Side-chain edits in a nanobody designed against a Pseudomonas protease

The target is membrane-associated Zn-dependent protease 1 from Pseudomonas, possibly a single domain of it.

Target sequence: MQSWAAGELHLNFHMGGSTNGSGFVGGTLINTGDEPVAHSYLVVTLLDAQCRPLRSVMESFDSIAAGQERSFRIAVGSDLKRYRLLSIKGFDAEGFELVAVDDSEAILKAREAEERAYCAQGKRSAAS

Starting nanobody, numbered sequentially along the chain: EVQLVESGGGLVQAGGSLRLSCVASGISIRYHRLAWYRQPPGNERDWVATIGLRVIDYADSVKGRFTVSRDNAKNTLYLQMNSLEPEDTATYYCWDEFYQIWGQGTLVTVSS

Predicted structure:
């Protein structure tokens, strides 16, 4: 078994939702490495029903110890229609960037054609 | 037309089990993130469970008793509910994150 000498940040899961008119993006970060991720952040871009960008929101996290999970729920103010992960970053105590991975990349890639079609139809409807 | 239809609700004794189904039509759910919610009588809709490709997560109140699963070939989401309690009485809804749509709901009533 090979031991890692650094932190490694994984966005294990994320999903948008809305209850009672309050939108959120929630999920779980996991440090799968052997050392702390001293600082990290996520940036998501909020999109309207026609997939046009509205604004970005950021959530930051203090230290995540090796093997530790960190759940989050980013409040976005209104009913969430769509969003896109713009950035995930993690850093060690010296400020050097660590490996950071969105584990949802496979699902997003698998549905890419469906999403392009959905967004293209939404933009045509909005233009009329 | 994109549509979700729940079924399998009913009256059951405390300690019993039910299996709910949610059949999607007009789309494939294969690459969608899906969830179950429930709305107890006179209350707001509460999250129950989420299923994606690799990740399944549950509300604390149902962990160990409920199991979410999917059958992509049948385009169906399931919720197996075991060790039911009166507090589980609610209308249960499935939800598709991609389209942001709900099913019509199926009523589960758990008697003492």
């Amino acid at each position: 078994m090979q031991s890692w000498a650094a932190g490694e940040l994984h966005l294990n899961f994320h999903m948008g939702g809305s209850t009672n008119g309050s939108g959120f993006v929630g999920g779980t970060l996991i440090n799968t490495g052997d050392e702390p991720v001293a600082h990290s952040y996520l940036v998501v871009t909020l999109l309207d029903a026609q997939c046009r960008p509205l604004r970005s929101v950021m959530e930051s996290f203090d230290s995540i110890a090796a093997g530790q999970e960190r759940s989050f729920r980013i409040a976005v103010g209104s009913d969430l229609k769509r969003y896109r992960l713009l950035s995930i970053k993690g850093f060690d105590a010296e400020g050097f960037e660590l490996v950071a991975v969105d584990d949802s990349e496979a699902i997003l890639k698998a549905r890419e054609a469906e999403e392009r079609a959905y967004c293209a139809q939404g933009k045509r409807s909005a233009a009329s | 037309e994109v549509q979700l239809v729940e079924s399998g609700g009913g009256l059951v004794q405390a300690g019993g089990s039910l299996r709910l189904s949610c059949v999607a039509s007009g789309i494939s759910i294969r690459y969608h993130r899906l969830a179950w919610y429930r709305q107890p009588p006179g209350n707001e809709r509460d999250w129950v469970a989420t299923i994606g490709l690799r990740v399944i997560d549950y509300a604390d109140s149902v962990k160990g008793r409920f199991t979410v699963s999917r059958d992509n070939a049948k385009n169906t989401l399931y919720l197996q509910m075991n060790s039911l309690e009166p507090e589980d009485t609610a209308t249960y809804y499935c939800w598709d994150e991609f389209y942001q749509i709900w099913g019509q709901g199926t009523l589960v009533t758990v008697s003492s």

All structures here are computed, and each change in binding is a prediction rather than a measurement.

The first round makes the edit p.Arg33Lys in the nanobody's CDR1, and predicted binding is stronger. Arg33 hydrogen-bonds to the backbone of target His14 but lies near the like charge of target Arg111. Lysine keeps the bond, rests against target Met15 and Ile107, and, although also positive, avoids that close approach, which probably explains the gain. This variant becomes the reference, the design on which further edits are made.

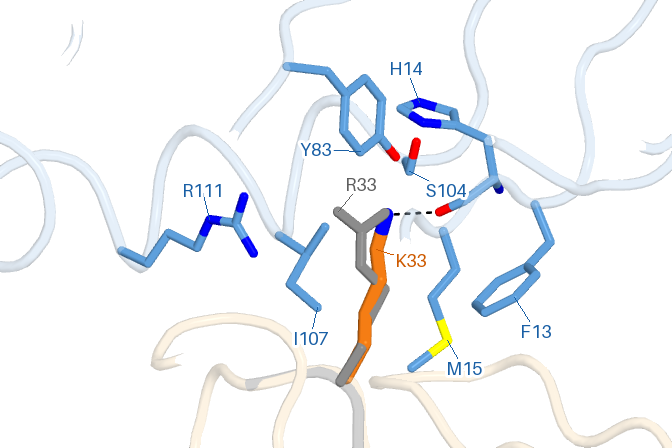
The edit p.Arg33Lys near target His14, Met15, Ile107 and Arg111, with the old side chain gray, the new one orange and target residues blue. Here and below, any dashes link polar atoms that lie close in one sampled model; the discussion ignores those that don't recur across predictions.

In CDR2, p.Val55Thr is predicted to weaken binding greatly. Val55 only grazes target Asn12 and Phe13, and the variant cannot be placed reliably on the target. A hydroxyl may suit the neighboring aromatic ring less than a methyl does, but so light a contact hardly explains the size of the loss.

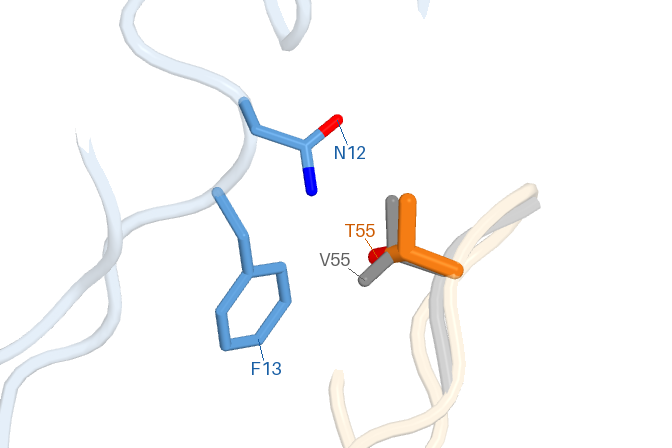
The edit p.Val55Thr, overlaid on the reference pose, with target Asn12 and Phe13.

With p.Tyr99Ile in CDR3, predicted binding is far weaker. Tyr99 hydrogen-bonds to Glu114 and leans on Tyr118, both in a target helix, whereas the variant has no dependable pose. Isoleucine offers neither a hydroxyl nor a ring, and either absence could matter.

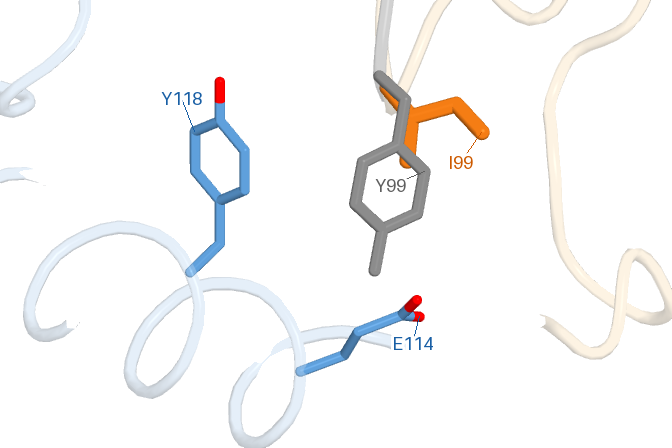
The edit p.Tyr99Ile, overlaid on the reference pose, with target Glu114 and Tyr118.

The next round combines p.Lys33Arg/p.Val55Thr, which is expected to hurt. Arginine retains the bond to target His14 but gives up Met15 and Ile107 for Phe13 and again approaches Arg111, while Thr55 merely brushes target Asn12. The contacts do not show why the pair fares less badly than threonine alone. The reference keeps Lys33 and Val55.

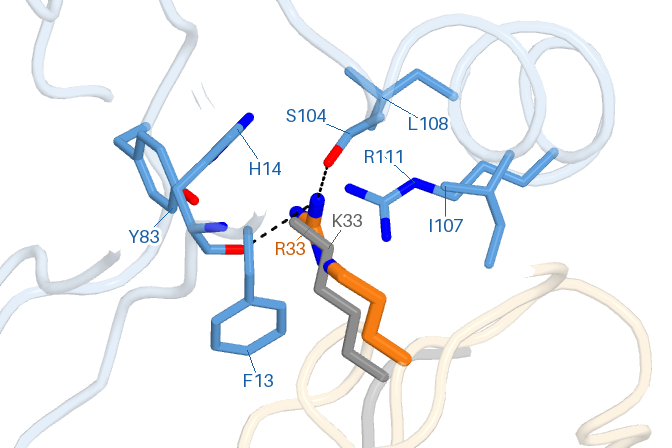
The edit p.Lys33Arg with target Phe13, His14, Ile107 and Arg111.

The CDR2 edit p.Asp57Asn is predicted to strengthen binding. Asp57 scarcely reaches target Thr28, whereas Asn57 lies against target Phe13, where a neutral amide is plausibly easier to accommodate than a carboxylate. The nanobody framework also engages, with Tyr37 meeting target Thr19, and Glu44 and the Arg45 backbone meeting target Asn20, so the benefit may be partly indirect. Asn57 joins the reference.

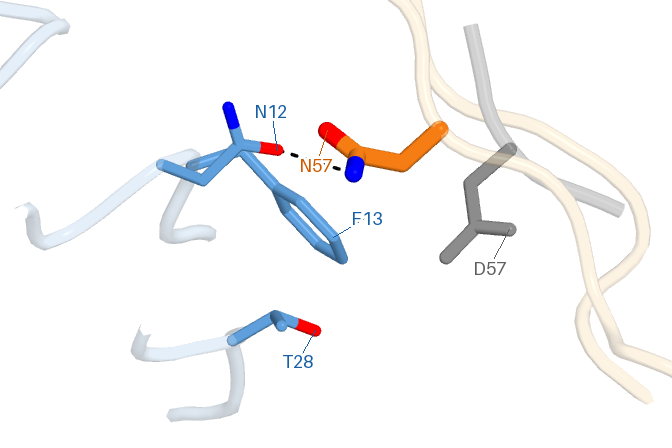
The edit p.Asp57Asn with target Asn12, Phe13 and Thr28.

After p.Lys33Leu, predicted binding is essentially unchanged. Leucine trades the bond to target His14 and the contact with Ile107 for contact with Met15, which nanobody Thr50 now leaves. Neither the positive charge nor the hydrogen bond seems essential here. Lysine stays in the reference.

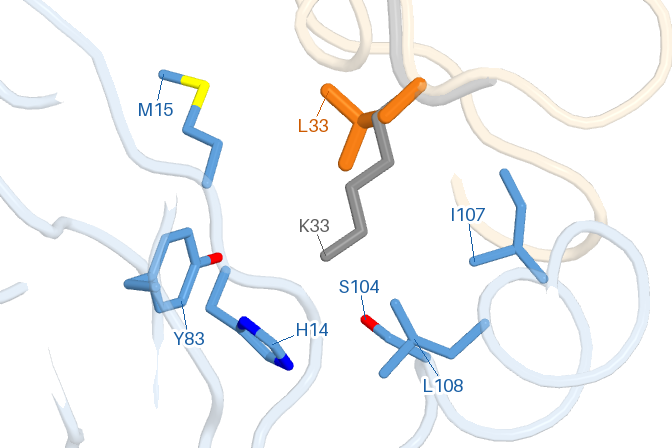
The edit p.Lys33Leu with target His14, Met15 and Ile107.

The edit p.Tyr99Trp is expected to hurt. Both rings rest on target Tyr118. Elsewhere, nanobody Ala35 gains contact with target Met15, while Arg45 loses its backbone bond to target Asn20. The larger ring may shift the nanobody, though the local contacts leave the loss unexplained.

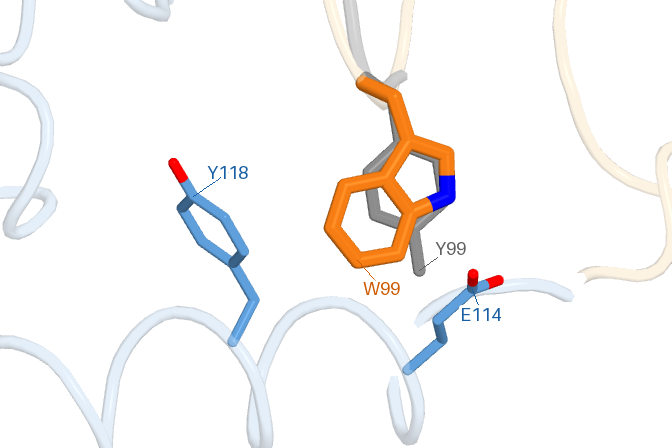
The edit p.Tyr99Trp with target Glu114 and Tyr118.

For p.Lys33Tyr/p.Val55Phe, predicted binding is stronger. Tyr33 drops the bond to target His14 but stays on Ile107, and Phe55 takes over valine's contact with target Phe13. Nanobody Tyr31 and Arg54 gain hydrogen bonds to target Arg111 and Asp103, respectively, and Tyr99 settles against target Glu114, while His32 and Phe98 lose some contact with that helix. Larger rings may fill these nonpolar sites better, but this round cannot apportion the credit. Both edits enter the reference.

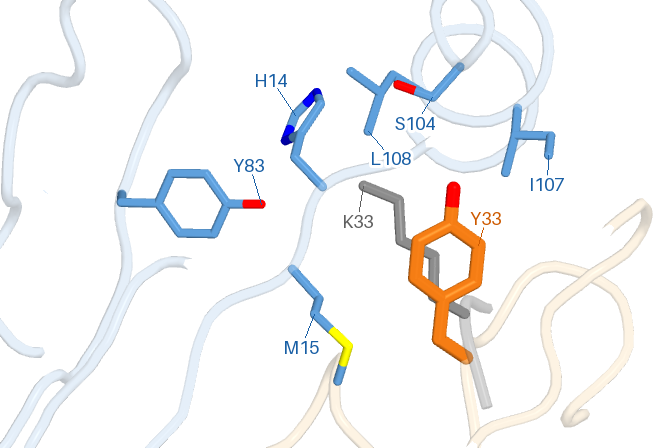
The edit p.Lys33Tyr with target His14, Met15 and Ile107.

In CDR3, p.Phe98Lys is predicted to weaken binding severely. Phe98 lies across target Arg111, Glu114 and Glu115, with its backbone bonded to target Arg82. The lysine variant finds no convincing pose despite the nearby glutamates, suggesting that this site calls for a flat surface more than a positive charge.

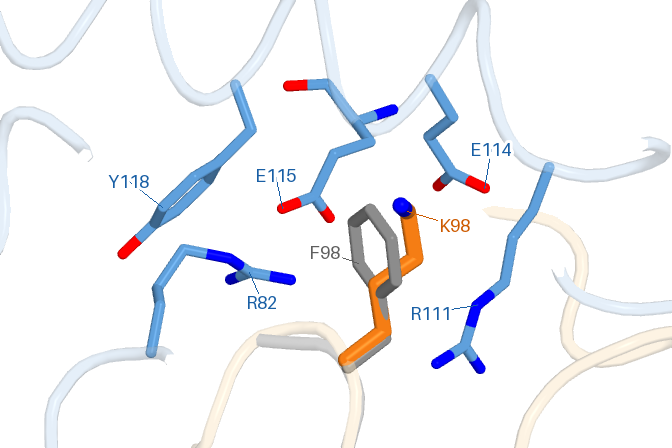
The edit p.Phe98Lys, overlaid on the reference pose, with target Arg82, Arg111, Glu114 and Glu115.

Predicted binding is much weaker with p.Phe98Trp/p.Tyr99Gln. Trp98 preserves phenylalanine's contacts and also lies against target Arg82, but Gln99 loses target Tyr118 and the bond to Glu114, which it now only skims. Nanobody Tyr31 also loses packing against target Arg111. Removing the tyrosine is a likely cause, given the isoleucine result, though tryptophan may contribute.

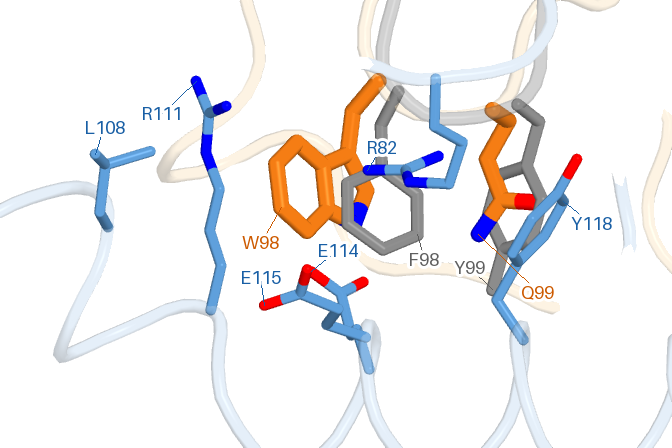
The edits p.Phe98Trp/p.Tyr99Gln with target Arg82, Arg111, Glu114, Glu115 and Tyr118.

Also in CDR3, p.Gln100Tyr is expected to hurt. Glutamine hydrogen-bonds to the backbone of target Gly16, whereas tyrosine simply rests against Gly16, Leu80 and Lys81. Nanobody Tyr37 and Arg45 also lose their hold on target Thr19 and Asn20. The added surface apparently fails to repay these losses.

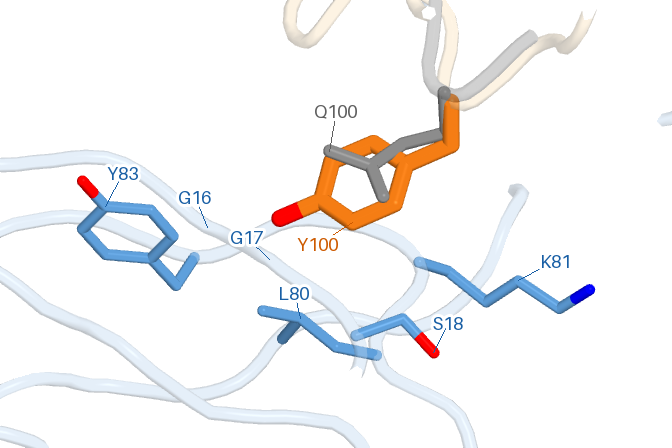
The edit p.Gln100Tyr with target Gly16, Leu80 and Lys81.

The pair p.Phe55Ile/p.Glu97Asn makes predicted binding far weaker. Ile55 still touches target Phe13 and adds Asn12. In CDR3, Asn97 keeps glutamate's contact with target Met15 and its bond to the Gly16 backbone, but cannot form the salt bridge to Arg111. Nanobody Tyr31 and Gln100 lose hydrogen bonds too, although Asn57 gains one. The missing salt bridge is the most plausible cause, but neither edit is tested alone.

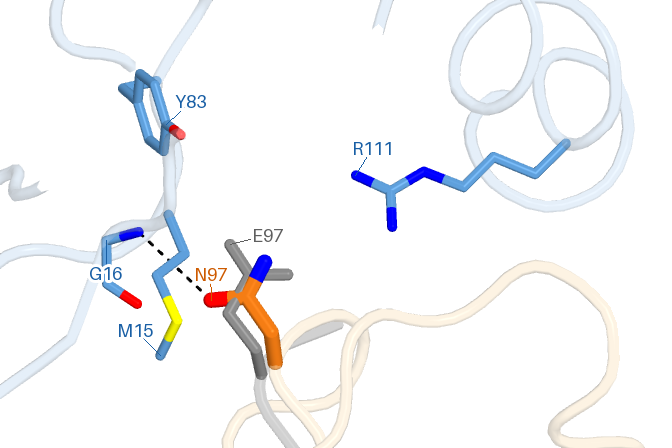
The edit p.Glu97Asn with target Met15, Gly16 and Arg111.

The combination p.Thr50Arg/p.Glu97Ile is predicted to weaken binding sharply. In the reference, both Thr50 of CDR2 and Glu97 touch target Met15, and the variant yields no trustworthy pose. Isoleucine cannot pair with target Arg111, and arginine brings bulk and charge beside a nonpolar residue, so either could be responsible.

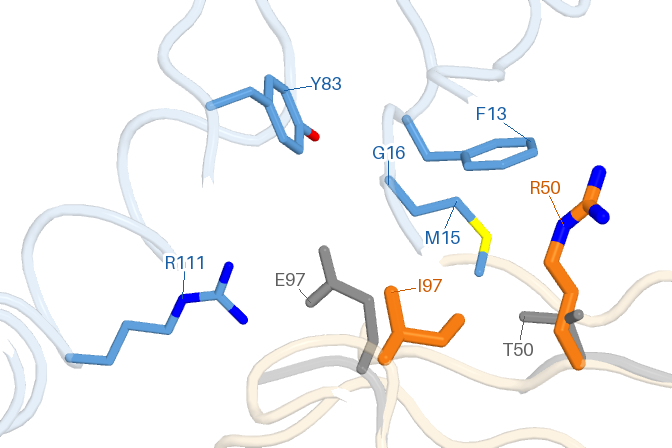
The edits p.Thr50Arg/p.Glu97Ile, overlaid on the reference pose, with target Met15, Gly16 and Arg111.

At the base of CDR3, p.Trp95Tyr is expected to hurt considerably. Tryptophan covers target Met15, Gly16 and Gly17, while tyrosine keeps Met15 and bonds to the Gly16 backbone but misses Gly17. Nanobody Tyr37 and Glu44 lose packing on target Thr19 and Asn20, although Gln100 gains a bond to target Lys81. Glycines leave a strand's backbone exposed, and the broader indole probably covers it better.

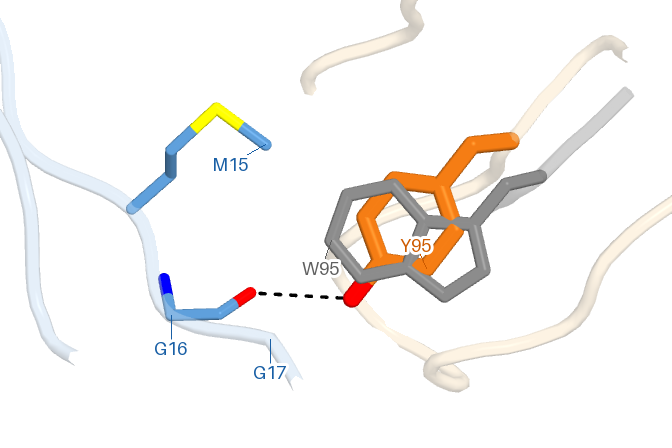
The edit p.Trp95Tyr with target Met15, Gly16 and Gly17.

With p.Tyr33Arg, predicted binding becomes much weaker. Arginine hydrogen-bonds to target His14 and Ser104, but leaves Ile107 and again sits near Arg111. Nanobody Tyr31 and Arg54 lose their bonds to target Arg111 and Asp103. As in the first round, arginine's own bonding seems not to offset repulsion and poorer nonpolar contact.

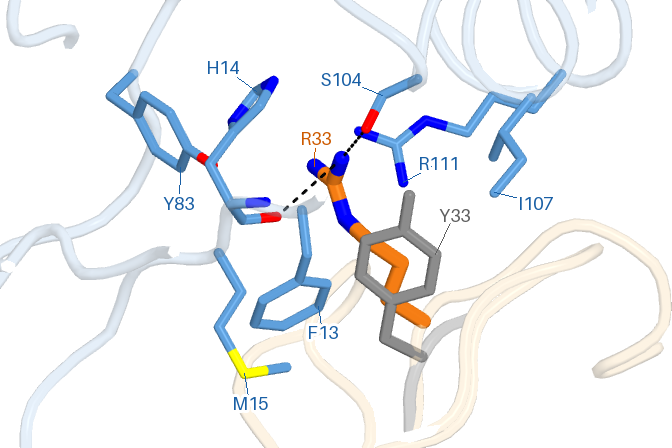
The edit p.Tyr33Arg with target His14, Ser104, Ile107 and Arg111.

The edit p.Tyr33Phe is predicted to weaken binding. Phenylalanine keeps target Ile107 and adds Met15. The only chemical difference is the hydroxyl, which has no evident bonding partner, so the contacts do not account for the preference. The reference retains tyrosine.

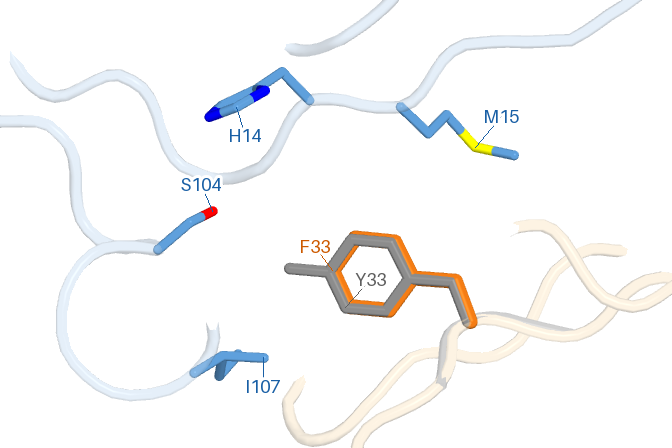
The edit p.Tyr33Phe with target Met15 and Ile107.

The best design overall is therefore the reference from the eighth round, p.Arg33Tyr/p.Val55Phe/p.Asp57Asn relative to the start. Its interface is modelled with confidence, and its predicted binding is far stronger than that of the starting nanobody.

Final sequence: EVQLVESGGGLVQAGGSLRLSCVASGISIRYHYLAWYRQPPGNERDWVATIGLRFINYADSVKGRFTVSRDNAKNTLYLQMNSLEPEDTATYYCWDEFYQIWGQGTLVTVSS

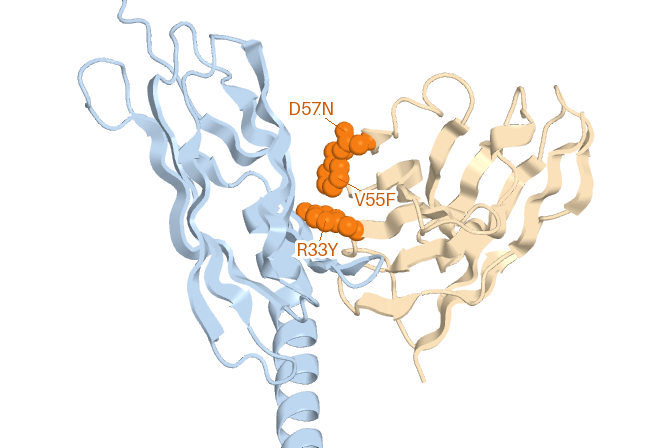
The whole final complex, with the target pale blue, the nanobody pale orange and side chains that differ from the start as orange spheres.

The predictions favor a binder that spans the target's strand from Phe13 to Thr19 and its helix from Ile107 to Tyr118, with CDR3 carrying much of the interface. They favor broad Trp95 over target Met15 and the adjoining glycines, acidic Glu97 opposite target Arg111, aromatic Phe98 and Tyr99 along the helix, and Gln100 bonded to the target's Gly16 backbone. Outside CDR3, they favor tyrosine at nanobody position 33 against target Ile107, a nonpolar residue at 55 against target Phe13, and neutral asparagine at 57, although Phe55 is never tested alone and Asn57 makes no clear contact in the final model. The better designs also keep framework contact with target Thr19 and Asn20.

The predictions argue against arginine at nanobody position 33, threonine at 55, lysine at 98, a smaller ring at 95, a bulky ring at 100 and each tested replacement of Tyr99. Removing the charge at 97 and placing arginine at 50 also look unfavorable, though that evidence comes only from paired edits.